Client: How can a small protein grip a site that mixes exposed aromatic rings, acidic side chains and loops with free backbone groups? The target is a bacterial DUF3830 family protein.

Target sequence: MNLKIELPDFEVTATLELYSERAPRVCQAIYDSLAVPLETRTQHACFDGHEIYCFLPEMAEPPPIENRTMRPRPGEVMFFHAAKNDFAVLDSDRLAPGQGPMFELALIYGEVDLRHLWEEGLHGSLVGRVTTNFAAFAEAAGRTLNEGATPLRISREIAEAPSLRMSDEGQDSEHRA

Starting minibinder, 70 residues: SRPLLPNTEEIKADIEKLAKENEGKFTVEEQGDRLLVFPTPGKVTPENKEEVKEIMKEIAKKYGVKAFLR

Modelled complex:
Amino acid sequence: MNLKIELPDFEVTATLELYSERAPRVCQAIYDSLAVPLETRTQHACFDGHEIYCFLPEMAEPPPIENRTMRPRPGEVMFFHAAKNDFAVLDSDRLAPGQGPMFELALIYGEVDLRHLWEEGLHGSLVGRVTTNFAAFAEAAGRTLNEGATPLRISREIAEAPSLRMSDEGQDSEHRA
Amino acid sequence: SRPLLPNTEEIKADIEKLAKENEGKFTVEEQGDRLLVFPTPGKVTPENKEEVKEIMKEIAKKYGVKAFLR
């Protein structure tokens, strides 16, 4: 399963290959959540290094943690389920609509240190890697640190069928065994 | 299409005021029906990050919004 990642203001398009064998339920949940292309914005990390992240559409059932790591490498992609109240204490009598669980896709473009998240109980699933155009993607992601949030589009990447020339009607021949 | 919390516009304005008082080291954004608080990448440094985290935790607790300590 592959996803397309676009930073249109930087004219960057990259492919994310999902680790469907290592994190099958998480990868399927991510893929299912993208029935419609996601139009969102980047957020650049401030505390853990070279990471941009975004929020996925709501999932009917949160997947389990699979292929857990604190050490994603440059080009790898993490999934986080920020359960209700994981980052903040909320008064249950004051819960606002939309403050339920959030689902995050985190795109690692350089060095990161996820120990702070792990120690606070936010564990992620290692779900894939950027396989094409990583250098341009990393350069654009890094620029958002100082230039601010930028439009981000994530969609399913379906392999295009080869273009076929349908002039073979005269070439139908049977081969004898 | 209304509110994440009672008085969402007032809550957003309060957080924006706090952000201005803290040199824009965090921001508040409305995303869909949510009001989210993010640290500002170019303004959070190793020297101030623990202070920014604590302020953001206080905002999250006070207003019932998510603060992303990432």
């Amino acid at each position: 399963m592959n996803l397309k990642i676009e930073l249109p203001d930087f004219e960057v398009t990259a492919t994310l290959e999902l680790y469907s064998e290592r994190a099958p339920r998480v990868c399927q949940a991510i893929y299912d959540s993208l029935a419609v292309p996601l139009e969102t914005r980047t957020q650049h990390a401030c505390f853990d290094g070279h990471e941009i992240y975004c929020f996925l559409p709501e999932m009917a059932e949160p997947p389990p943690i699979e292929n857990r790591t604190m050490r994603p490498r440059p080009g790898e992609v993490m999934f986080f389920h920020a359960a209700k109240n994981d980052f903040a204490v909320l008064d249950s009598d004051r819960l606002a609509p939309g403050q339920g669980p959030m689902f995050e896709l985190a795109l690692i473009y350089g060095e990161v240190d996820l120990r702070h998240l792990w120690e606070e109980g936010l564990h992620g699933s290692l779900v894939g890697r950027v396989t094409t155009n990583f250098a341009a993607f990393a350069e654009a992601a890094g620029r958002t640190l100082n230039e601010g949030a930028t439009p981000l589009r994530i969609s399913r990447e379906i392999a295009e069928a080869p273009s076929l020339r349908m002039s073979d009607e005269g070439q139908d021949s049977e081969h004898r065994a | 299409s209304r509110p994440l919390l009672p008085n969402t516009e007032e809550i957003k304005a309060d957080i924006e005021k706090l952000a201005k008082e803290n040199e824009g080291k965090f921001t508040v954004e409305e995303q869909g029906d949510r009001l989210l608080v993010f640290p500002t990448p170019g303004k959070v440094t190793p020297e101030n990050k623990e202070e920014v985290k604590e302020i953001m935790k206080e905002i999250a607790k006070k207003y019932g919004v998510k603060a992303f300590l990432r």

Consultant: It must cover nonpolar surface while finding partners for any polar groups it buries. All structures and outcomes here are computed predictions, untested by experiment. Mutations are in the binder, and each variant is compared with its parent, the best design so far.

Client: True or false: Asp33→Trp, Arg34→Ile and Lys53→Met would boost predicted affinity.

Consultant: False; predicted affinity goes down. On the binder's second strand, Ile34 still touches target Met102 but cannot make arginine's hydrogen bond to the target's Gly98 backbone. Binder Met53 leaves target Phe47, and the pose shifts. These losses may outweigh the tryptophan's new contact with target Gln99.

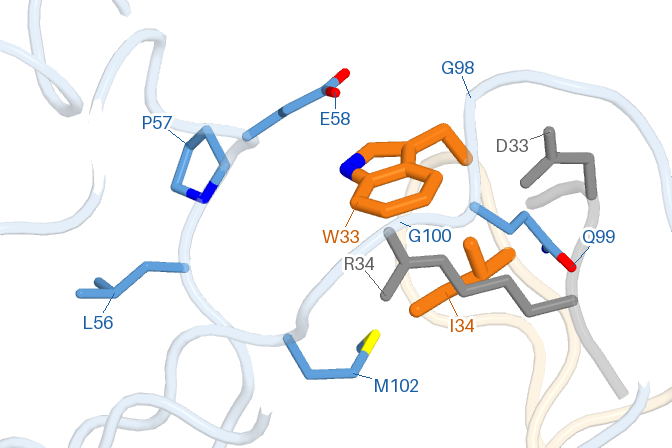
Arg34→Ile and Asp33→Trp near target Gly98, Gln99 and Met102, with old side chains gray, new ones orange and target residues blue. Only one of the repeated predictions is pictured each time, with dashes for its possible hydrogen bonds; the discussion ignores those that don't recur across predictions.

Client: Is modelled binding worse or better with Asp33→Asn, Phe38→Ser and Leu69→Phe?

Consultant: Neither; the prediction is about unchanged, so the parent stays. Serine gives up the second strand's aromatic packing against target Tyr53 and Phe55. In the binder's tail, Phe69 gains target Phe47, Leu90 and a backbone hydrogen bond with Ala88, which may compensate.

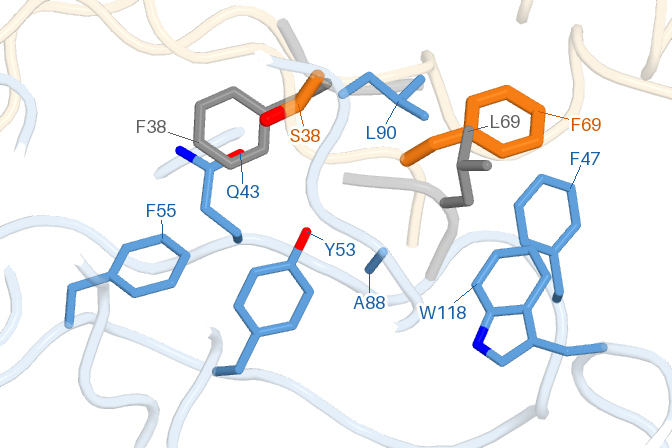
Leu69→Phe and Phe38→Ser with target Phe47, Tyr53, Phe55 and Leu90.

Client: Might the Leu5→Ser, Gly64→Asp, Val65→Ala variant be expected to bind more poorly?

Consultant: Yes, much poorer binding is expected. In the binder's last loop, Ala65 gains target Leu90, while neighbouring Lys66 loses target Met102. That hardly explains so large a drop; perhaps the loop depends on glycine's backbone freedom.

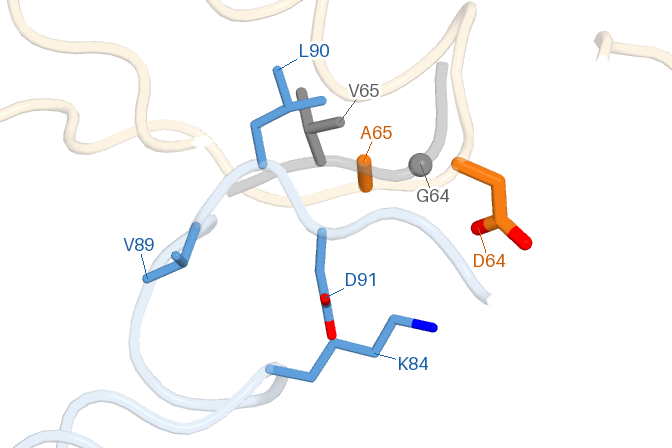
Gly64→Asp and Val65→Ala near target Lys84 and Leu90, with the old binder laid onto the new pose.

Client: True or false: Asp33→Glu, Phe38→Met and Lys61→Arg would raise computed affinity.

Consultant: False; computed affinity falls. Binder Met38 keeps target Gln43 and Tyr53 but loses Phe55, suggesting that a flexible chain covers this aromatic patch less well than a ring. Gains elsewhere, including binder Arg61 against target Val89, apparently fall short.

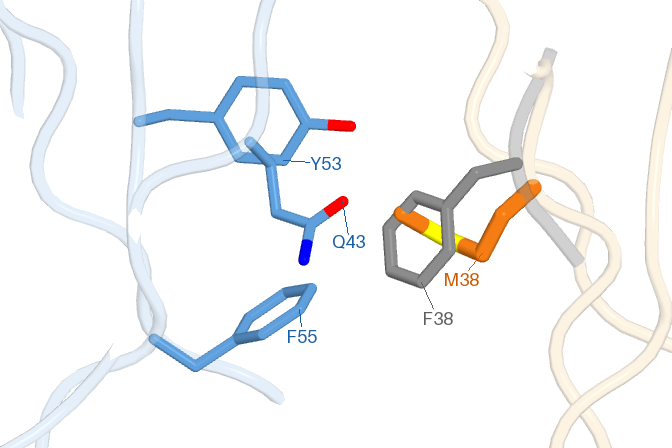
Phe38→Met with target Gln43, Tyr53 and Phe55.

Client: Is predicted binding worse or better with Pro3→Ser, Leu5→Val and Pro41→Ile?

Consultant: Worse, by the prediction. Binder positions 3 and 5 have no lasting target contact either way, and Ile41 meets target His44, Cys46 and Leu145 just as proline does. The contacts offer no explanation, though lost proline rigidity could matter.

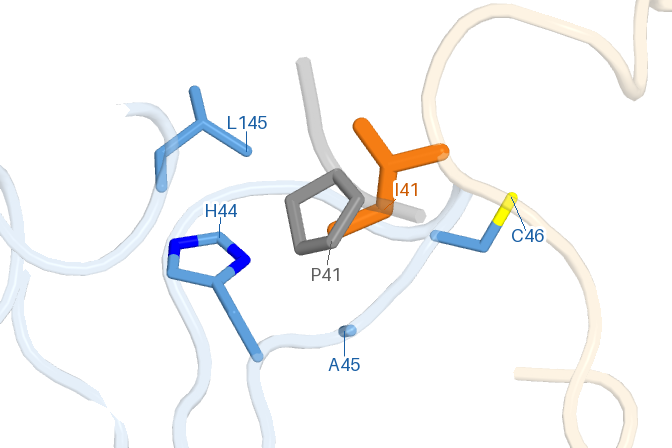
Pro41→Ile with target His44, Cys46 and Leu145.

Client: Might Lys57→Arg, Phe68→Leu and Leu69→Ala be expected to weaken binding?

Consultant: No; predicted binding is similar, and the parent stays. Binder Leu68 keeps target Phe55 but loses Met102. The alanine meets target Leu90 and Trp118, and its backbone bonds to target Ala88. The tail seems to accept several nonpolar arrangements.

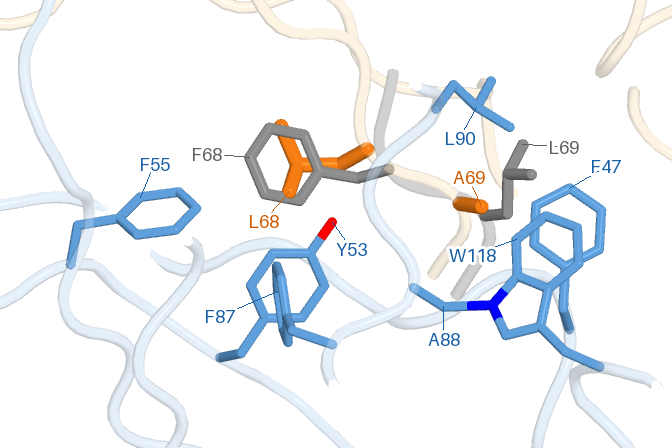
Phe68→Leu and Leu69→Ala with target Phe55, Ala88, Leu90 and Trp118.

Client: True or false: Leu4→Ile, Gln31→Asn and Lys66→Arg would boost modelled affinity.

Consultant: False; modelled affinity stays about level, so none is kept. Binder Arg66 hydrogen-bonds to the target backbone at Ala82, Ala83 and Gly100. However, the shorter Asn31 only grazes target Phe55, and binder Arg70 loses its backbone bond to target Phe47. The changes may cancel.

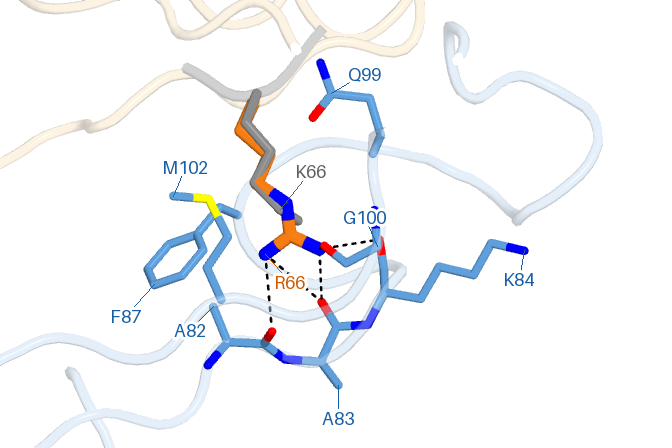
Lys66→Arg with target Ala82, Ala83, Gly100 and Met102.

Client: Is computed binding worse or better with Leu4→Phe, Leu35→Asn and Pro39→His?

Consultant: Far worse, with no reliable complex predicted. The parent's Pro39 rests against target Cys46 and Phe47, where histidine may fit badly. A polar residue at binder position 35 could also destabilize the second strand.

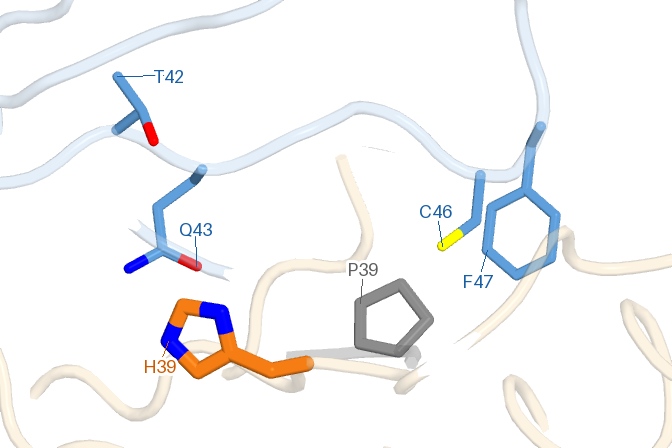
Pro39→His near target Cys46 and Phe47, with the variant laid onto the parent's pose.

Client: Might the Gln31→Tyr, Gly42→Ala, Leu69→Ile variant be expected to bind more poorly?

Consultant: No; it is predicted to bind better and becomes the parent. On the binder's first strand, Tyr31 keeps target Phe55 and adds hydrogen bonds to target Arg41 and Gln43; a ring with a hydroxyl plausibly suits that mixed surface. Binder Ile69 settles against target Phe47 and Trp118, whereas leucine only skims the target. Binder Ala42 remains peripheral. No single mutation can take the credit.

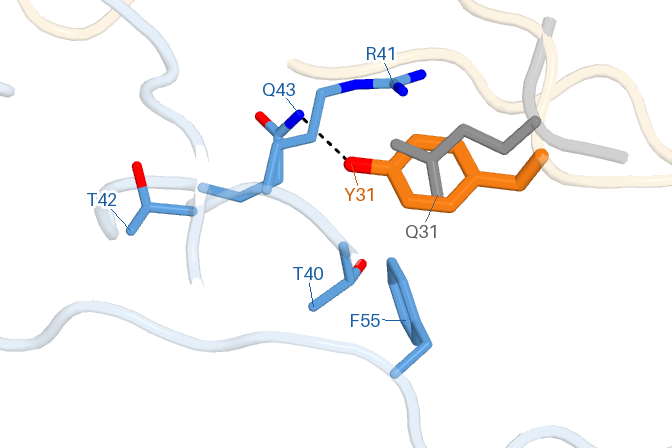
Gln31→Tyr with target Arg41, Gln43 and Phe55.

Client: True or false: Leu5→Phe, Glu29→Met and Arg70→Ala would increase predicted affinity.

Consultant: False; predicted affinity drops sharply. At the binder's end, Ala70 keeps the backbone bonds but loses arginine's salt bridges to target Glu51 and Glu104 and its packing against Tyr53. Binder Met29 forfeits a salt bridge to target Arg41, and binder Tyr31 loses its hydrogen bonds. Lost charge pairing is a likely cause.

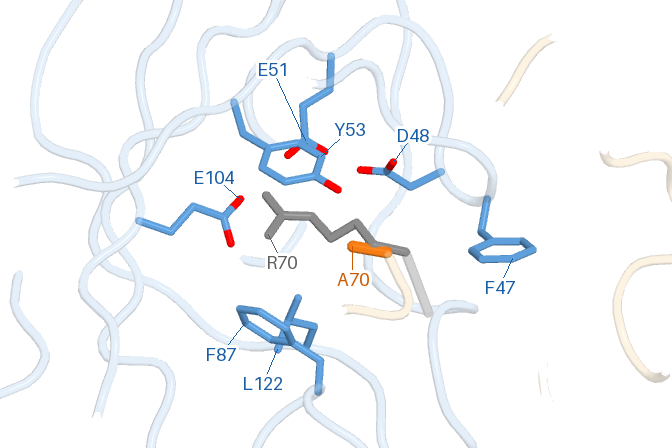
Arg70→Ala with target Glu51, Tyr53 and Glu104.

Client: Is modelled binding worse or better with Pro3→Leu, Glu30→Lys and Pro41→Arg?

Consultant: Much worse in the prediction, and the binder's placement is uncertain. The parent's compact Pro41 sits against target His44, Cys46 and Leu145. Arginine may disturb that loop's shape, though the other mutations could contribute.

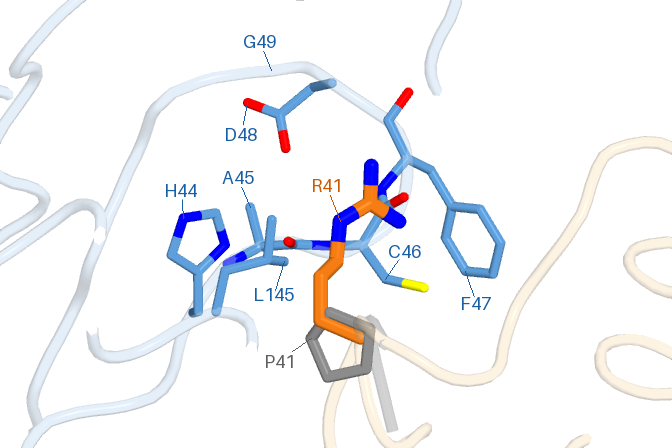
Pro41→Arg near target His44, Cys46 and Leu145, with the variant laid onto the parent's pose.

Client: Might Leu4→Lys, Asp33→Glu and Ala67→Thr be expected to weaken binding?

Consultant: No; better binding is expected, and all three join the parent. Binder Lys4 makes no stable contact, and Thr67 only brushes the target loop around Asn85. The backbones of binder Glu33 and Leu35 now bond to target Gln99, and binder Gly64 to target Ala96, although the binder's Tyr31 loses its hydrogen bonds. The benefit may be indirect, especially as Asp33→Glu also appears in an earlier, poorer variant.

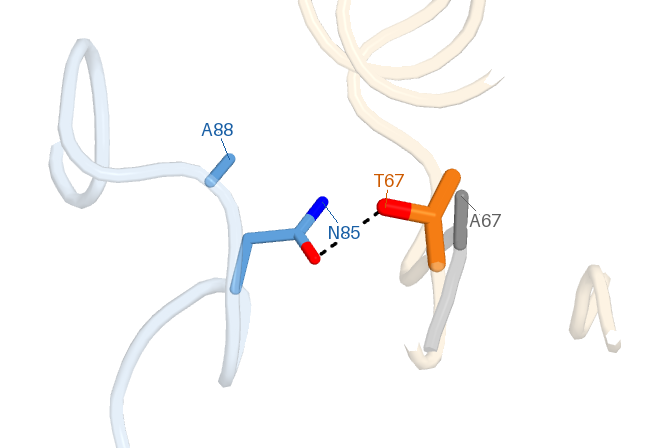
Ala67→Thr with target Asn85 and Ala88.

Client: True or false: Glu29→Asp, Leu35→Asp and Phe38→Pro would boost computed affinity.

Consultant: False; computed affinity falls steeply, and no dependable pose emerges. Proline removes the ring that covers target Tyr53 and Phe55. Both it and Asp35 are poor strand formers, so the binder's fold may suffer too.

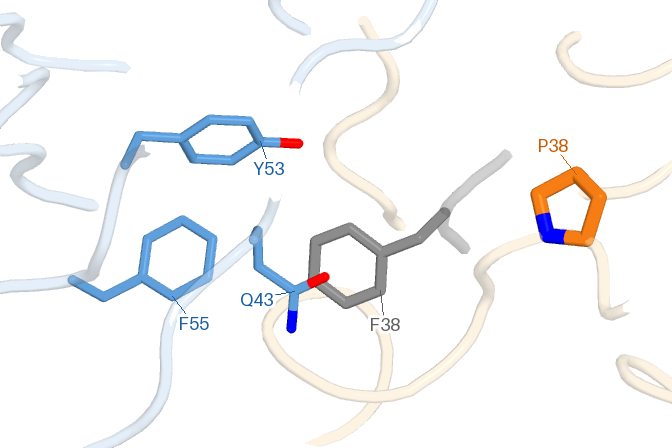
Phe38→Pro near target Gln43, Tyr53 and Phe55, with the variant laid onto the parent's pose.

Client: Is predicted binding worse or better with Arg34→Ile, Pro41→Trp and Arg70→Ile?

Consultant: Far worse, with no trustworthy placement predicted. In the parent, Arg34 pairs with target Glu58, and Arg70 with target Glu51 and Glu104. Isoleucine can replace neither charge, and tryptophan may also distort the binder's loop at position 41.

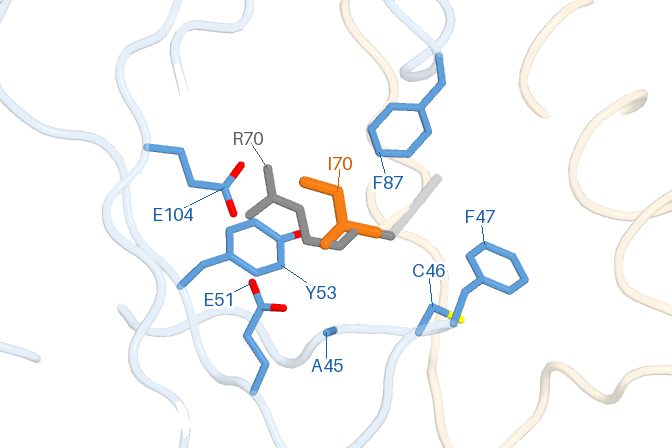
Arg70→Ile with target Glu51, Tyr53 and Glu104.

Client: Might the Arg34→Val, Phe38→Lys, Arg70→Val variant be expected to bind more poorly?

Consultant: Yes, far poorer binding is expected, again without a credible pose. Both arginines are gone, and lysine brings a charge to the position facing the target's aromatic patch. Any of these could be responsible.

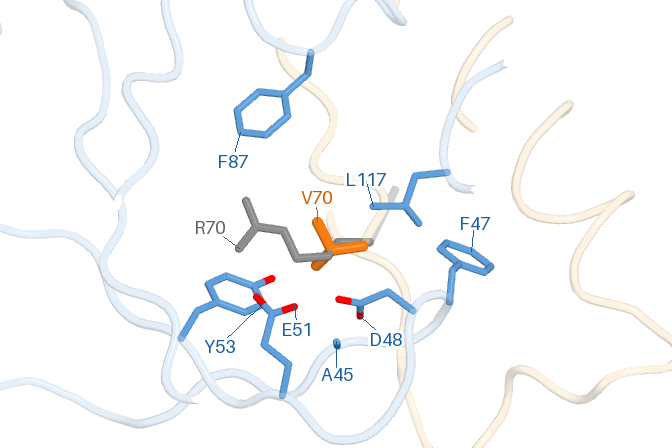
Arg70→Val with target Phe47, Glu51 and Tyr53.

Client: True or false: Pro39→Gly, Lys57→Gly and Gly64→Asn would raise modelled affinity.

Consultant: False; modelled affinity goes down. Binder Asn64 gains hydrogen bonds to target Pro97 and Gln99, but Gly39 loses target Phe47 and scarcely reaches Cys46. The new glycines may also loosen the binder's second strand and second helix.

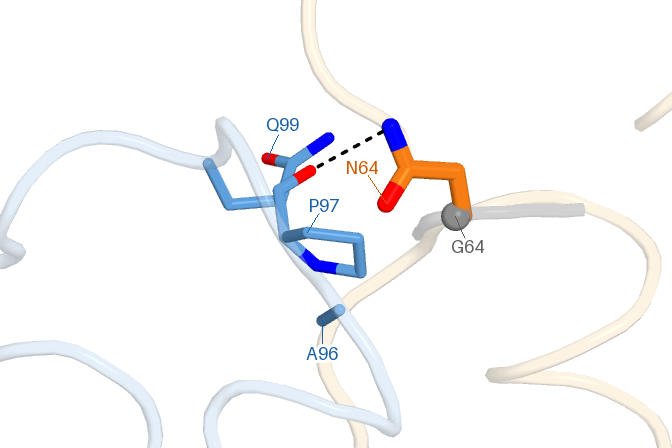
Gly64→Asn near target Ala96, Pro97 and Gln99, with the old binder laid onto the new pose.

Client: Is computed binding worse or better with Arg34→Val, Phe38→Trp and Phe68→Trp?

Consultant: It is predicted to be much worse. Binder Trp38 keeps phenylalanine's partners, and Trp68 adds packing and a hydrogen bond to target Tyr53. Yet the pose shifts, and target Glu58 loses its salt bridges to binder positions 2 and 34. Extra aromatic contact apparently cannot make up for that.

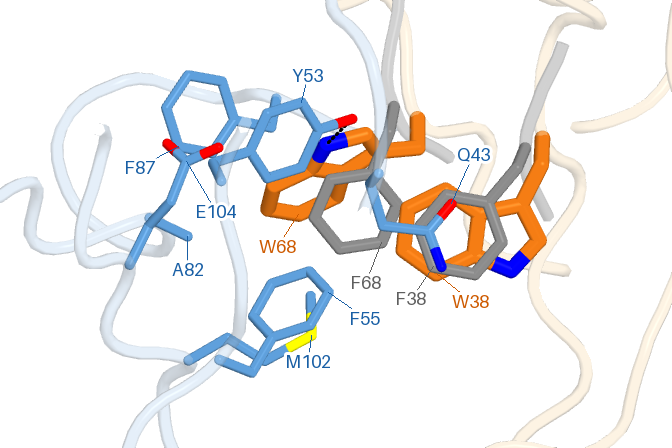
Phe68→Trp and Phe38→Trp with target Tyr53, Phe55, Phe87 and Met102.

Client: Which design is best overall?

Consultant: The one carrying Leu4→Lys, Gln31→Tyr, Asp33→Glu, Gly42→Ala, Ala67→Thr and Leu69→Ile. It is predicted to bind far better than the start, with a confidently modelled interface.

Final sequence: SRPKLPNTEEIKADIEKLAKENEGKFTVEEYGERLLVFPTPAKVTPENKEEVKEIMKEIAKKYGVKTFIR

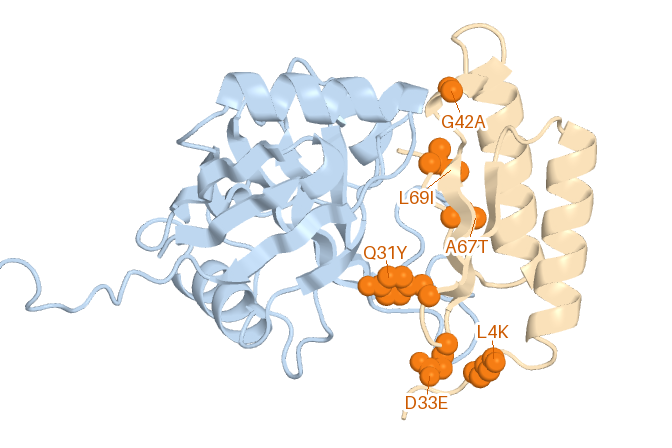
The final complex, with the target pale blue, the binder pale orange and side chains that differ from the start as orange spheres.

Client: What does this target want from a binder?

Consultant: The predictions favor nonpolar packing supported by matched charges. Binder Tyr31, Leu36, Phe38 and Phe68 surround target Phe55, while binder Pro39, Val44 and Ile69 cover target Phe47. They favor arginine at binder position 70 for target Glu51 and Glu104, arginine at 34 for target Glu58, and glutamate at 29 for target Arg41. Backbone hydrogen bonds to target Cys46, Phe47, Ala96 and Gln99 complete the fit.

Binder position 69 tolerates varied nonpolar side chains. The predictions argue against removing those arginines, replacing the binder's Pro39, Pro41 or Gly64, putting asparagine or aspartate at 35, or assuming that bigger rings help. Because the mutations come in groups, each preference remains an inference.